Substitutions in a helical minibinder directed at an Ignavibacteriota ferredoxin

The target was a ferredoxin from Ignavibacteriota, or possibly one domain of it. Ferredoxins are small iron–sulfur proteins that carry electrons.

Target sequence: MPWIITRLCADCQDTACVKVCPVDCIYGLTVDDSNYRKQLFIHPEECINCAACEPECPWGAIFEDAATPEIFKEDIEINAKIFEAHPKEEFTTTPEPIKTHPSPEEIEENYKKWGYQK

The starting design was a 94-residue minibinder with the sequence: SREERERRRRYRREIEVDERVLRILEGGGDLDERLERMEEEYRRLAREAGPGDISDRYARNIARESREKLREGVMRRKFRRSLRRIIRYMREEL

A model of the two together, with the target as the first chain:
């Protein structure tokens, strides 16, 4: 089962996950498209399911497909569809970080934003 | 913190293995032999880390999933570049 990045990453983008991906398959979209949140996405066909990225995200935004919380199940399809909707030239593997090294309070505020209970 | 100490210990183990794997993949010789040696390095990491450890899951998944994908030259070059980046990043975090 592939790994996916949920909306917990939206407007957060720590990017530590990118730095540890052994196949460099974590992308940011470089063009505007209001159908997709400003966050990172894992390419489902390129991912080798190594799980290296998950412990590196301080936002807790990364899940294995089967372990994805019910409230985020839609994000599984979104992670795949963005790569169908955009050519590879519109993605980068060197996205700019937005919010790095969040405090516990910032993480909890992000959880509340999306109605997530860890 | 405890989490930071555990992370650094994990990084030290993974750097050593990734460096050996990079040397294996950059060396000469038969590709099948090199991929087999790479797989064994990751299986050794998994054994050393023990069941349930983050490094165990990492190493076992790479050993299982990567050998066939890395027969493709494009993927193998991408993996080598990634290992160099990972080693640099993890060293900077120590």
């Amino acid at each position: 089962m592939p790994w996916i990045i949920t909306r917990l990453c939206a407007d957060c983008q720590d990017t530590a996950c990118v730095k540890v991906c052994p196949v460099d398959c974590i992308y940011g979209l470089t063009v505007d498209d209001s159908n997709y949140r400003k966050q990172l996405f894992i390419h489902p066909e390129e991912c080798i399911n190594c799980a290296a990225c998950e412990p590196e995200c301080p936002w807790g935004a990364i899940f294995e497909d089967a372990a994805t919380p019910e409230i985020f199940k839609e994000d599984i399809e979104i992670n795949a569809k963005i790569f169908e909707a955009h050519p590879k030239e519109e993605f980068t593997t060197t996205p700019e970080p937005i919010k790095t090294h969040p405090s516990p309070e910032e993480i909890e505020e992000n959880y509340k934003k999306w109605g997530y209970q860890k | 913190s405890r989490e930071e100490r555990e992370r650094r210990r994990r990084y030290r183990r993974e750097i050593e293995v990734d460096e050996r794997v990079l040397r294996i993949l950059e060396g000469g010789g038969d590709l099948d032999e090199r991929l087999e040696r790479m797989e064994e390095e990751y299986r050794r990491l998994a054994r050393e880390a023990g069941p349930g450890d983050i490094s165990d899951r990492y190493a076992r998944n790479i050993a299982r999933e990567s050998r066939e994908k890395l027969r493709e030259g494009v993927m193998r070059r991408k993996f080598r570049r990634s290992l160099r980046r990972i080693i640099r990043y993890m060293r900077e975090e120590l």

The site on the target consisted largely of two loop segments, Cys21–Asp24 and Glu46–Ala52, with the helical residues Lys19, Val20 and Glu54–Glu56 alongside. Binder helix 4 lay along Lys19–Asp24, helix 3 ran across Ile48–Pro55, and helix 1 reached Glu56. All structures and outcomes described here were computed rather than measured. Each round compared one substitution in the binder with the incumbent, the best design up to that point.

(1) The Ile86Ser variant was predicted to bind the target less well than the starting design, which remained the incumbent. In helix 4, Ile86 had packed against target Val20 and Pro22. Serine instead formed a hydrogen bond to the backbone of target Lys19, while binder Arg85 lost its own bond to that backbone. The small polar side chain apparently could not make up for the nonpolar packing it removed.

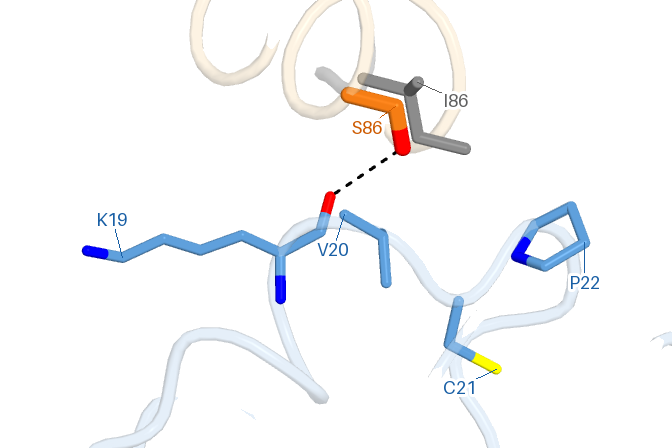
Ile86Ser beside target Lys19, Val20 and Pro22, with the old side chain in gray, the new one in orange and target residues in blue. Only one of the repeated predictions is pictured each time, with dashes for its possible hydrogen bonds; the description keeps to bonds found in a majority of the models.

(2) Introduced into the incumbent, Tyr11Gln produced a large loss in predicted binding and was discarded. Tyr11, in helix 1, had both packed against target Glu56 and hydrogen-bonded to it. Glutamine held no stable contact, and the salt bridge from binder Arg10 to Glu56 also disappeared. The aromatic ring may therefore have helped to position the glutamate for the neighboring arginine.

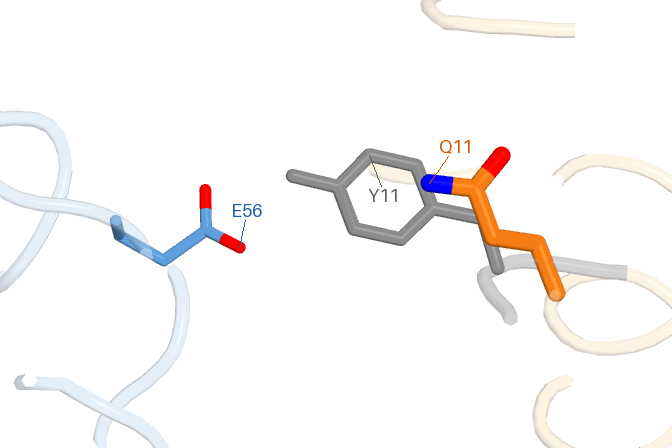
Tyr11Gln shown with target Glu56.

(3) For Glu65Val, the computed verdict was much worse, and the incumbent stood. Glu65, in helix 3, had rested against target Ile48, but the valine variant could not be placed on the target with confidence. Its contacts thus offered no explanation, although branching close to the backbone may have been awkward at this position.

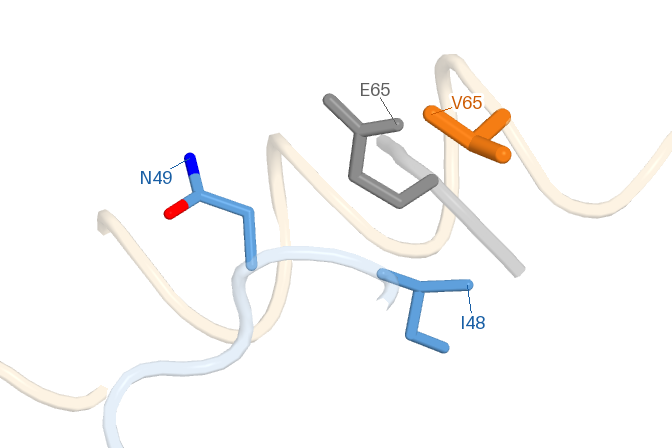
Glu65Val shown with target Ile48 and Asn49.

(4) Introducing Lys78Glu lowered predicted binding, so the lysine was kept. From helix 4, Lys78 had formed a salt bridge with target Glu46, donated a hydrogen bond to the backbone of Val23, and packed against Val23 and Asp24. Glutamate maintained none of these interactions, as would be expected of a shorter, negatively charged side chain facing an acidic patch.

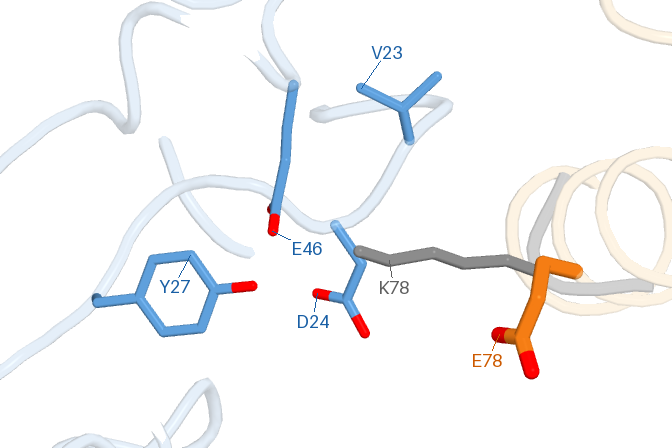
Lys78Glu shown with target Val23, Asp24, Tyr27 and Glu46.

(5) The Tyr11Lys variant was predicted to bind more weakly and was not retained. Although opposite in charge to target Glu56, lysine made no lasting contact in place of the tyrosine's packing and hydrogen bond. Binder Arg10 again lost its salt bridge, while binder Tyr89 gained a hydrogen bond to Glu56. Together with round 2, this suggested that a flexible polar chain was a poor replacement for the ring, even when its charge was complementary.

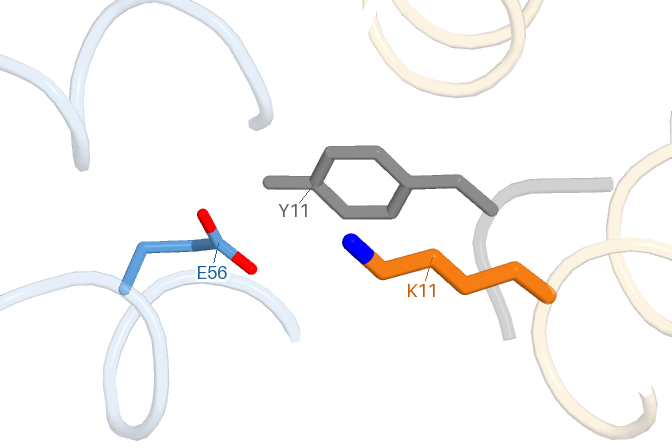
Tyr11Lys shown with target Glu56.

(6) Placed in the incumbent, Tyr58Ile produced a large gain in predicted binding, and the variant became the new incumbent. Tyr58, in helix 3, had packed against target Cys50 and Ala52, whereas isoleucine touched only Ala52. Binder Arg57 lost its packing on target Ala51, but binder Asn61 gained a hydrogen bond to the backbone of Cys50. A more compact hydrophobic residue may have let the helix sit better against this loop.

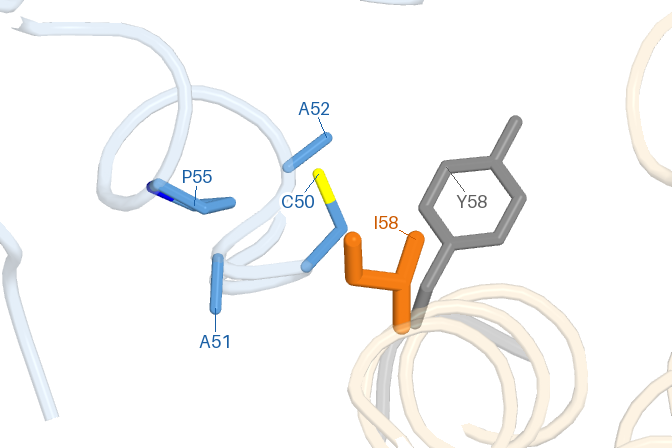
Tyr58Ile shown with target Cys50, Ala51, Ala52 and Pro55.

(7) For Ser66Ile, the prediction was better binding, and the substitution was carried forward alongside Ile58. Ser66, in helix 3, had only grazed target Ile48, and isoleucine made no persistent contact with the target. The contacts did not explain the gain; an effect on the binder's own packing was one possibility.

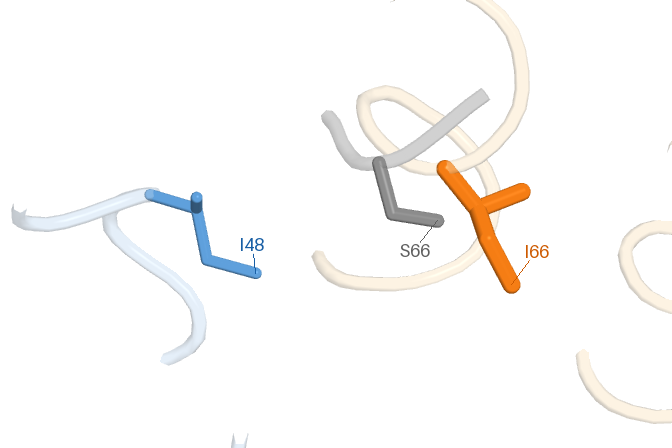
Ser66Ile shown with target Ile48.

(8) Introducing Tyr89Asp sharply lowered predicted binding, and the incumbent was unchanged. Tyr89, in helix 4, had lain against target Lys19 and Val20, but the short aspartate engaged neither, despite the lysine's positive charge. Binder Arg10 and Tyr11 also lost their hold on target Glu56, while binder Met75 gained packing on Glu46. Removing the ring seemed to unsettle the interface well beyond the substituted position.

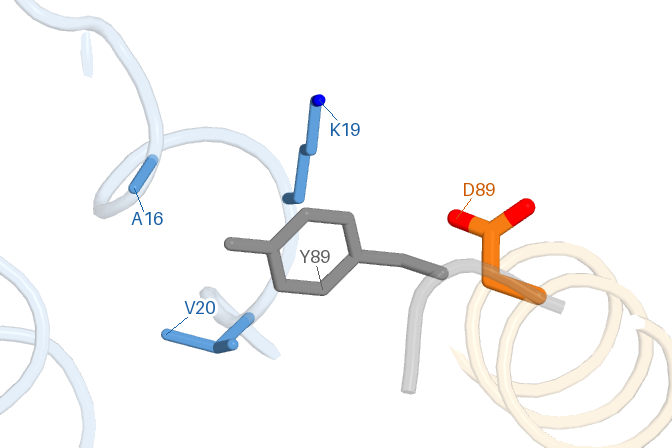
Tyr89Asp shown with target Ala16, Lys19 and Val20.

(9) The Gly52Glu variant was predicted to bind about as well as the incumbent and was not adopted. Position 52 lay in a binder loop, where neither residue made steady contact with the target, which probably accounted for the tolerance. Binder Met75 and Lys78 lost their packing on target Val23 without evident cost.

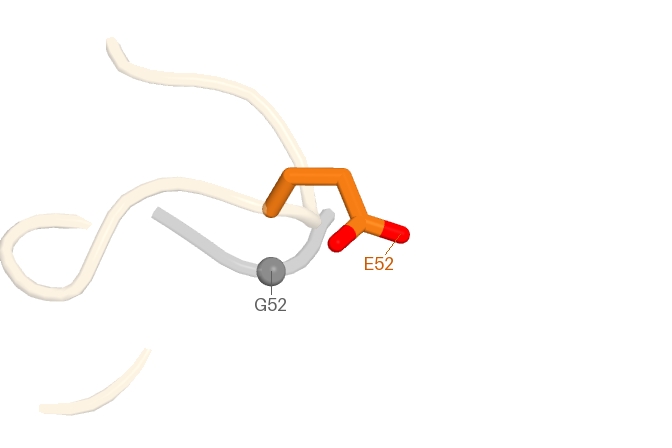
Gly52Glu, with no target residue close enough to be drawn.

(10) Introduced into the incumbent, Met90Trp caused a large loss in predicted binding and was rejected. Met90, in helix 4, had only brushed target Val20, whereas tryptophan packed against both Val20 and Glu56. Binder Arg85 gained a hydrogen bond to the backbone of target Val18, and binder Lys78 lost its packing on Val23. These changes did not readily explain the loss, though the bulky ring may have strained the fit.

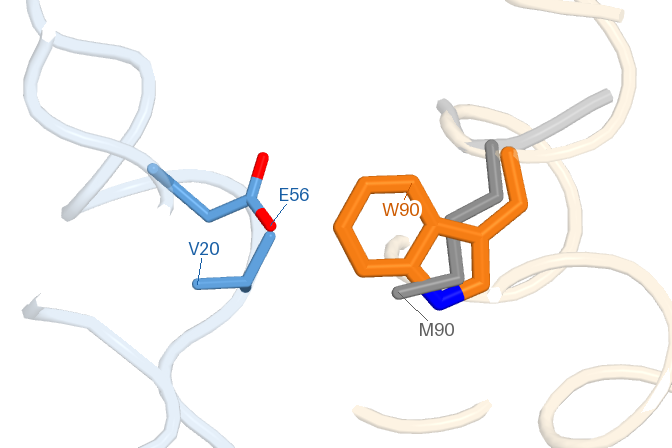
Met90Trp shown with target Val20 and Glu56.

(11) For Ile62Leu, the computed verdict was better, and the variant took over as incumbent, retaining Ile58 and Ile66. Both side chains packed from helix 3 against target Cys50, and the only contact change was that binder Lys78 no longer packed on target Asp24. The gain was not evident from the contacts. It may have reflected leucine's different shape or its greater preference for helices.

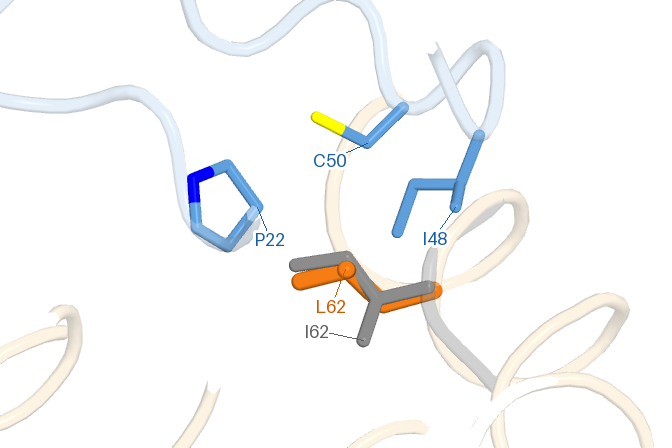
Ile62Leu shown with target Pro22, Ile48 and Cys50.

(12) Introducing Ile86Ser, now into the updated incumbent, again lowered predicted binding, and isoleucine stayed. Serine made only glancing contact with target Lys19 and Val20, giving up the packing on Val20 and Pro22. Elsewhere, binder Leu62 reached target Pro22, Lys78 regained packing on Asp24, and Arg85 bonded to the backbone of Val18. However, binder Met75 left Val23 and Lys78 lost its salt bridge to Glu46. A similar outcome in both backgrounds pointed to the missing isoleucine packing as the common cause.

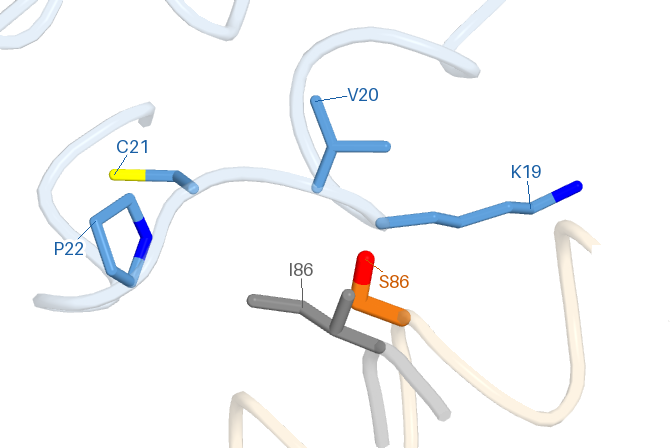
Ile86Ser shown with target Lys19, Val20, Cys21 and Pro22.

(13) The Glu65Gly variant was predicted to bind about as well, leaving the incumbent in place. Glycine scarcely touched target Ile48, but the adjacent binder Ile66 now packed against it, perhaps compensating. The salt bridge from binder Arg7 to target Glu56 was lost, as was the contact of binder Met75 with Val23. Glutamate thus appeared dispensable here, and round 3 may have reflected a difficulty with valine itself, although that design also lacked Ile66.

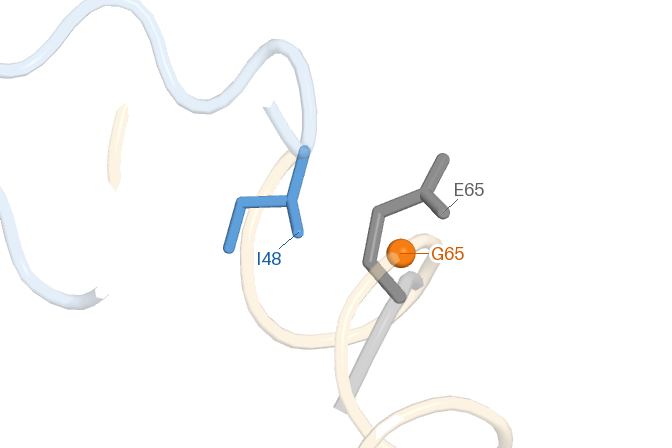
Glu65Gly shown with target Ile48.

(14) Placed in the incumbent, Tyr89Asn produced a large loss in predicted binding and was set aside. Asparagine kept the packing on target Lys19 but not on Val20. Since this neutral residue fared poorly, as aspartate had, negative charge alone was an unlikely explanation. Both probably lacked the reach and nonpolar surface with which tyrosine covered Val20.

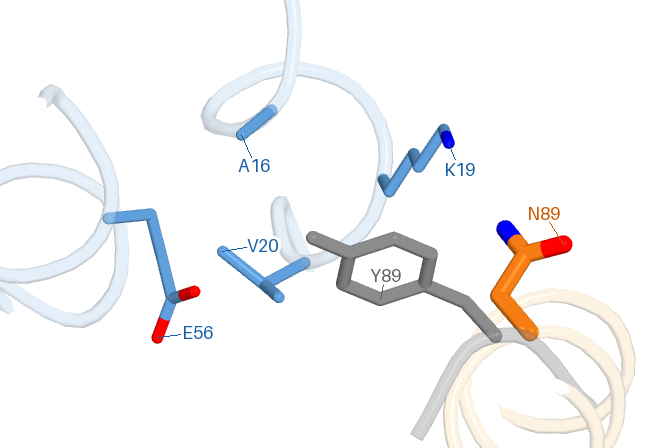
Tyr89Asn shown with target Ala16, Lys19, Val20 and Glu56.

(15) For Ile86Leu, the prediction was much weaker binding, and the incumbent held. Leucine packed against target Val20 but missed Pro22. Binder Ser82 and Arg85 lost their hydrogen bonds to the backbones of target Pro22 and Lys19, respectively. New bonds from binder Lys69 and Lys78 to the backbones of Cys47 and Asp24, and packing of binder Met75 on Glu46, evidently did not compensate. As with serine, contact with Pro22 was lost, suggesting that this position required isoleucine's shape as well as its hydrophobicity.

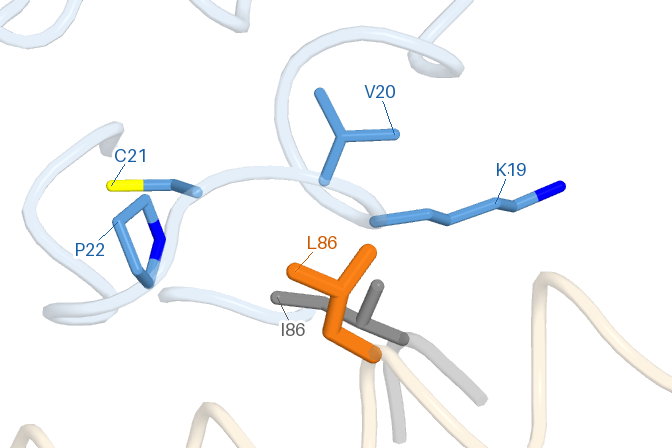
Ile86Leu shown with target Lys19, Val20, Cys21 and Pro22.

(16) Introducing Ile58Glu greatly lowered predicted binding, and the substitution was dropped. Ile58 had packed against target Ala52, whereas the glutamate variant yielded no reliable bound arrangement from which to read contacts. A carboxylate was plausibly ill suited to this small nonpolar surface near the acidic Glu54 and Glu56.

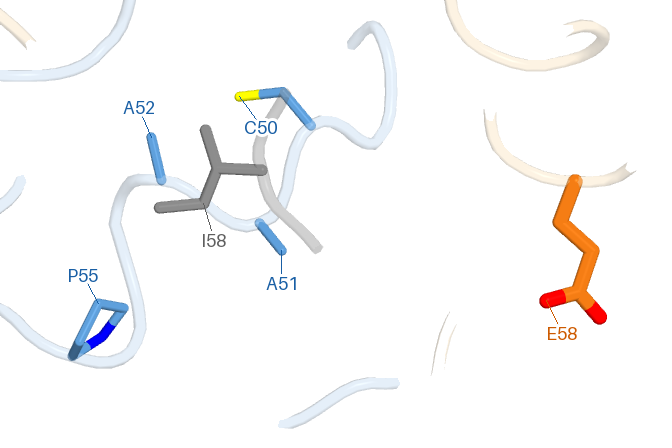
Ile58Glu, laid onto the earlier design's pose, with target Cys50, Ala51, Ala52 and Pro55.

The best design overall was the incumbent from round 11, which carried Tyr58Ile, Ile62Leu and Ser66Ile, all in helix 3. It was predicted to bind far better than the starting design, and its interface was modelled with confidence.

Final sequence: SREERERRRRYRREIEVDERVLRILEGGGDLDERLERMEEEYRRLAREAGPGDISDRIARNLAREIREKLREGVMRRKFRRSLRRIIRYMREEL

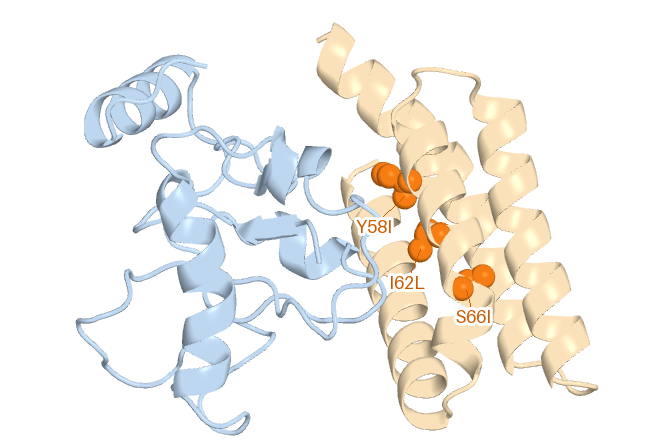
The final complex, with the target in pale blue, the binder in pale orange and side chains that differ from the start as orange spheres.

Taken together, the predictions favored closely fitted hydrophobic side chains on the target's nonpolar surfaces. In binder helix 3, these were a compact isoleucine at 58 against target Ala52 and leucine at 62 against Cys50, with isoleucine at 66 helping for reasons that remained unclear. In helix 4, they were isoleucine at 86, spanning target Val20 and Pro22, and tyrosine at 89, covering Lys19 and Val20. The target's acidic residues were best met by binder Tyr11 at Glu56 and a positively charged Lys78 at Glu46. Salt bridges from binder Arg7, Arg10, Arg57 and Arg85, and hydrogen bonds from Asn61, Ser82 and Arg85 to the target backbone, completed the interface, although these positions were never varied.

The predictions disfavored acidic residues at binder positions 58, 78 and 89, polar replacements for either tyrosine at 11 or 89, serine or leucine at 86, valine at 65 and tryptophan at 90. Glutamate at 52 and glycine at 65 were tolerated without benefit. Overall, the modelled site rewarded side chains that fitted its shape more than those that simply added contacts.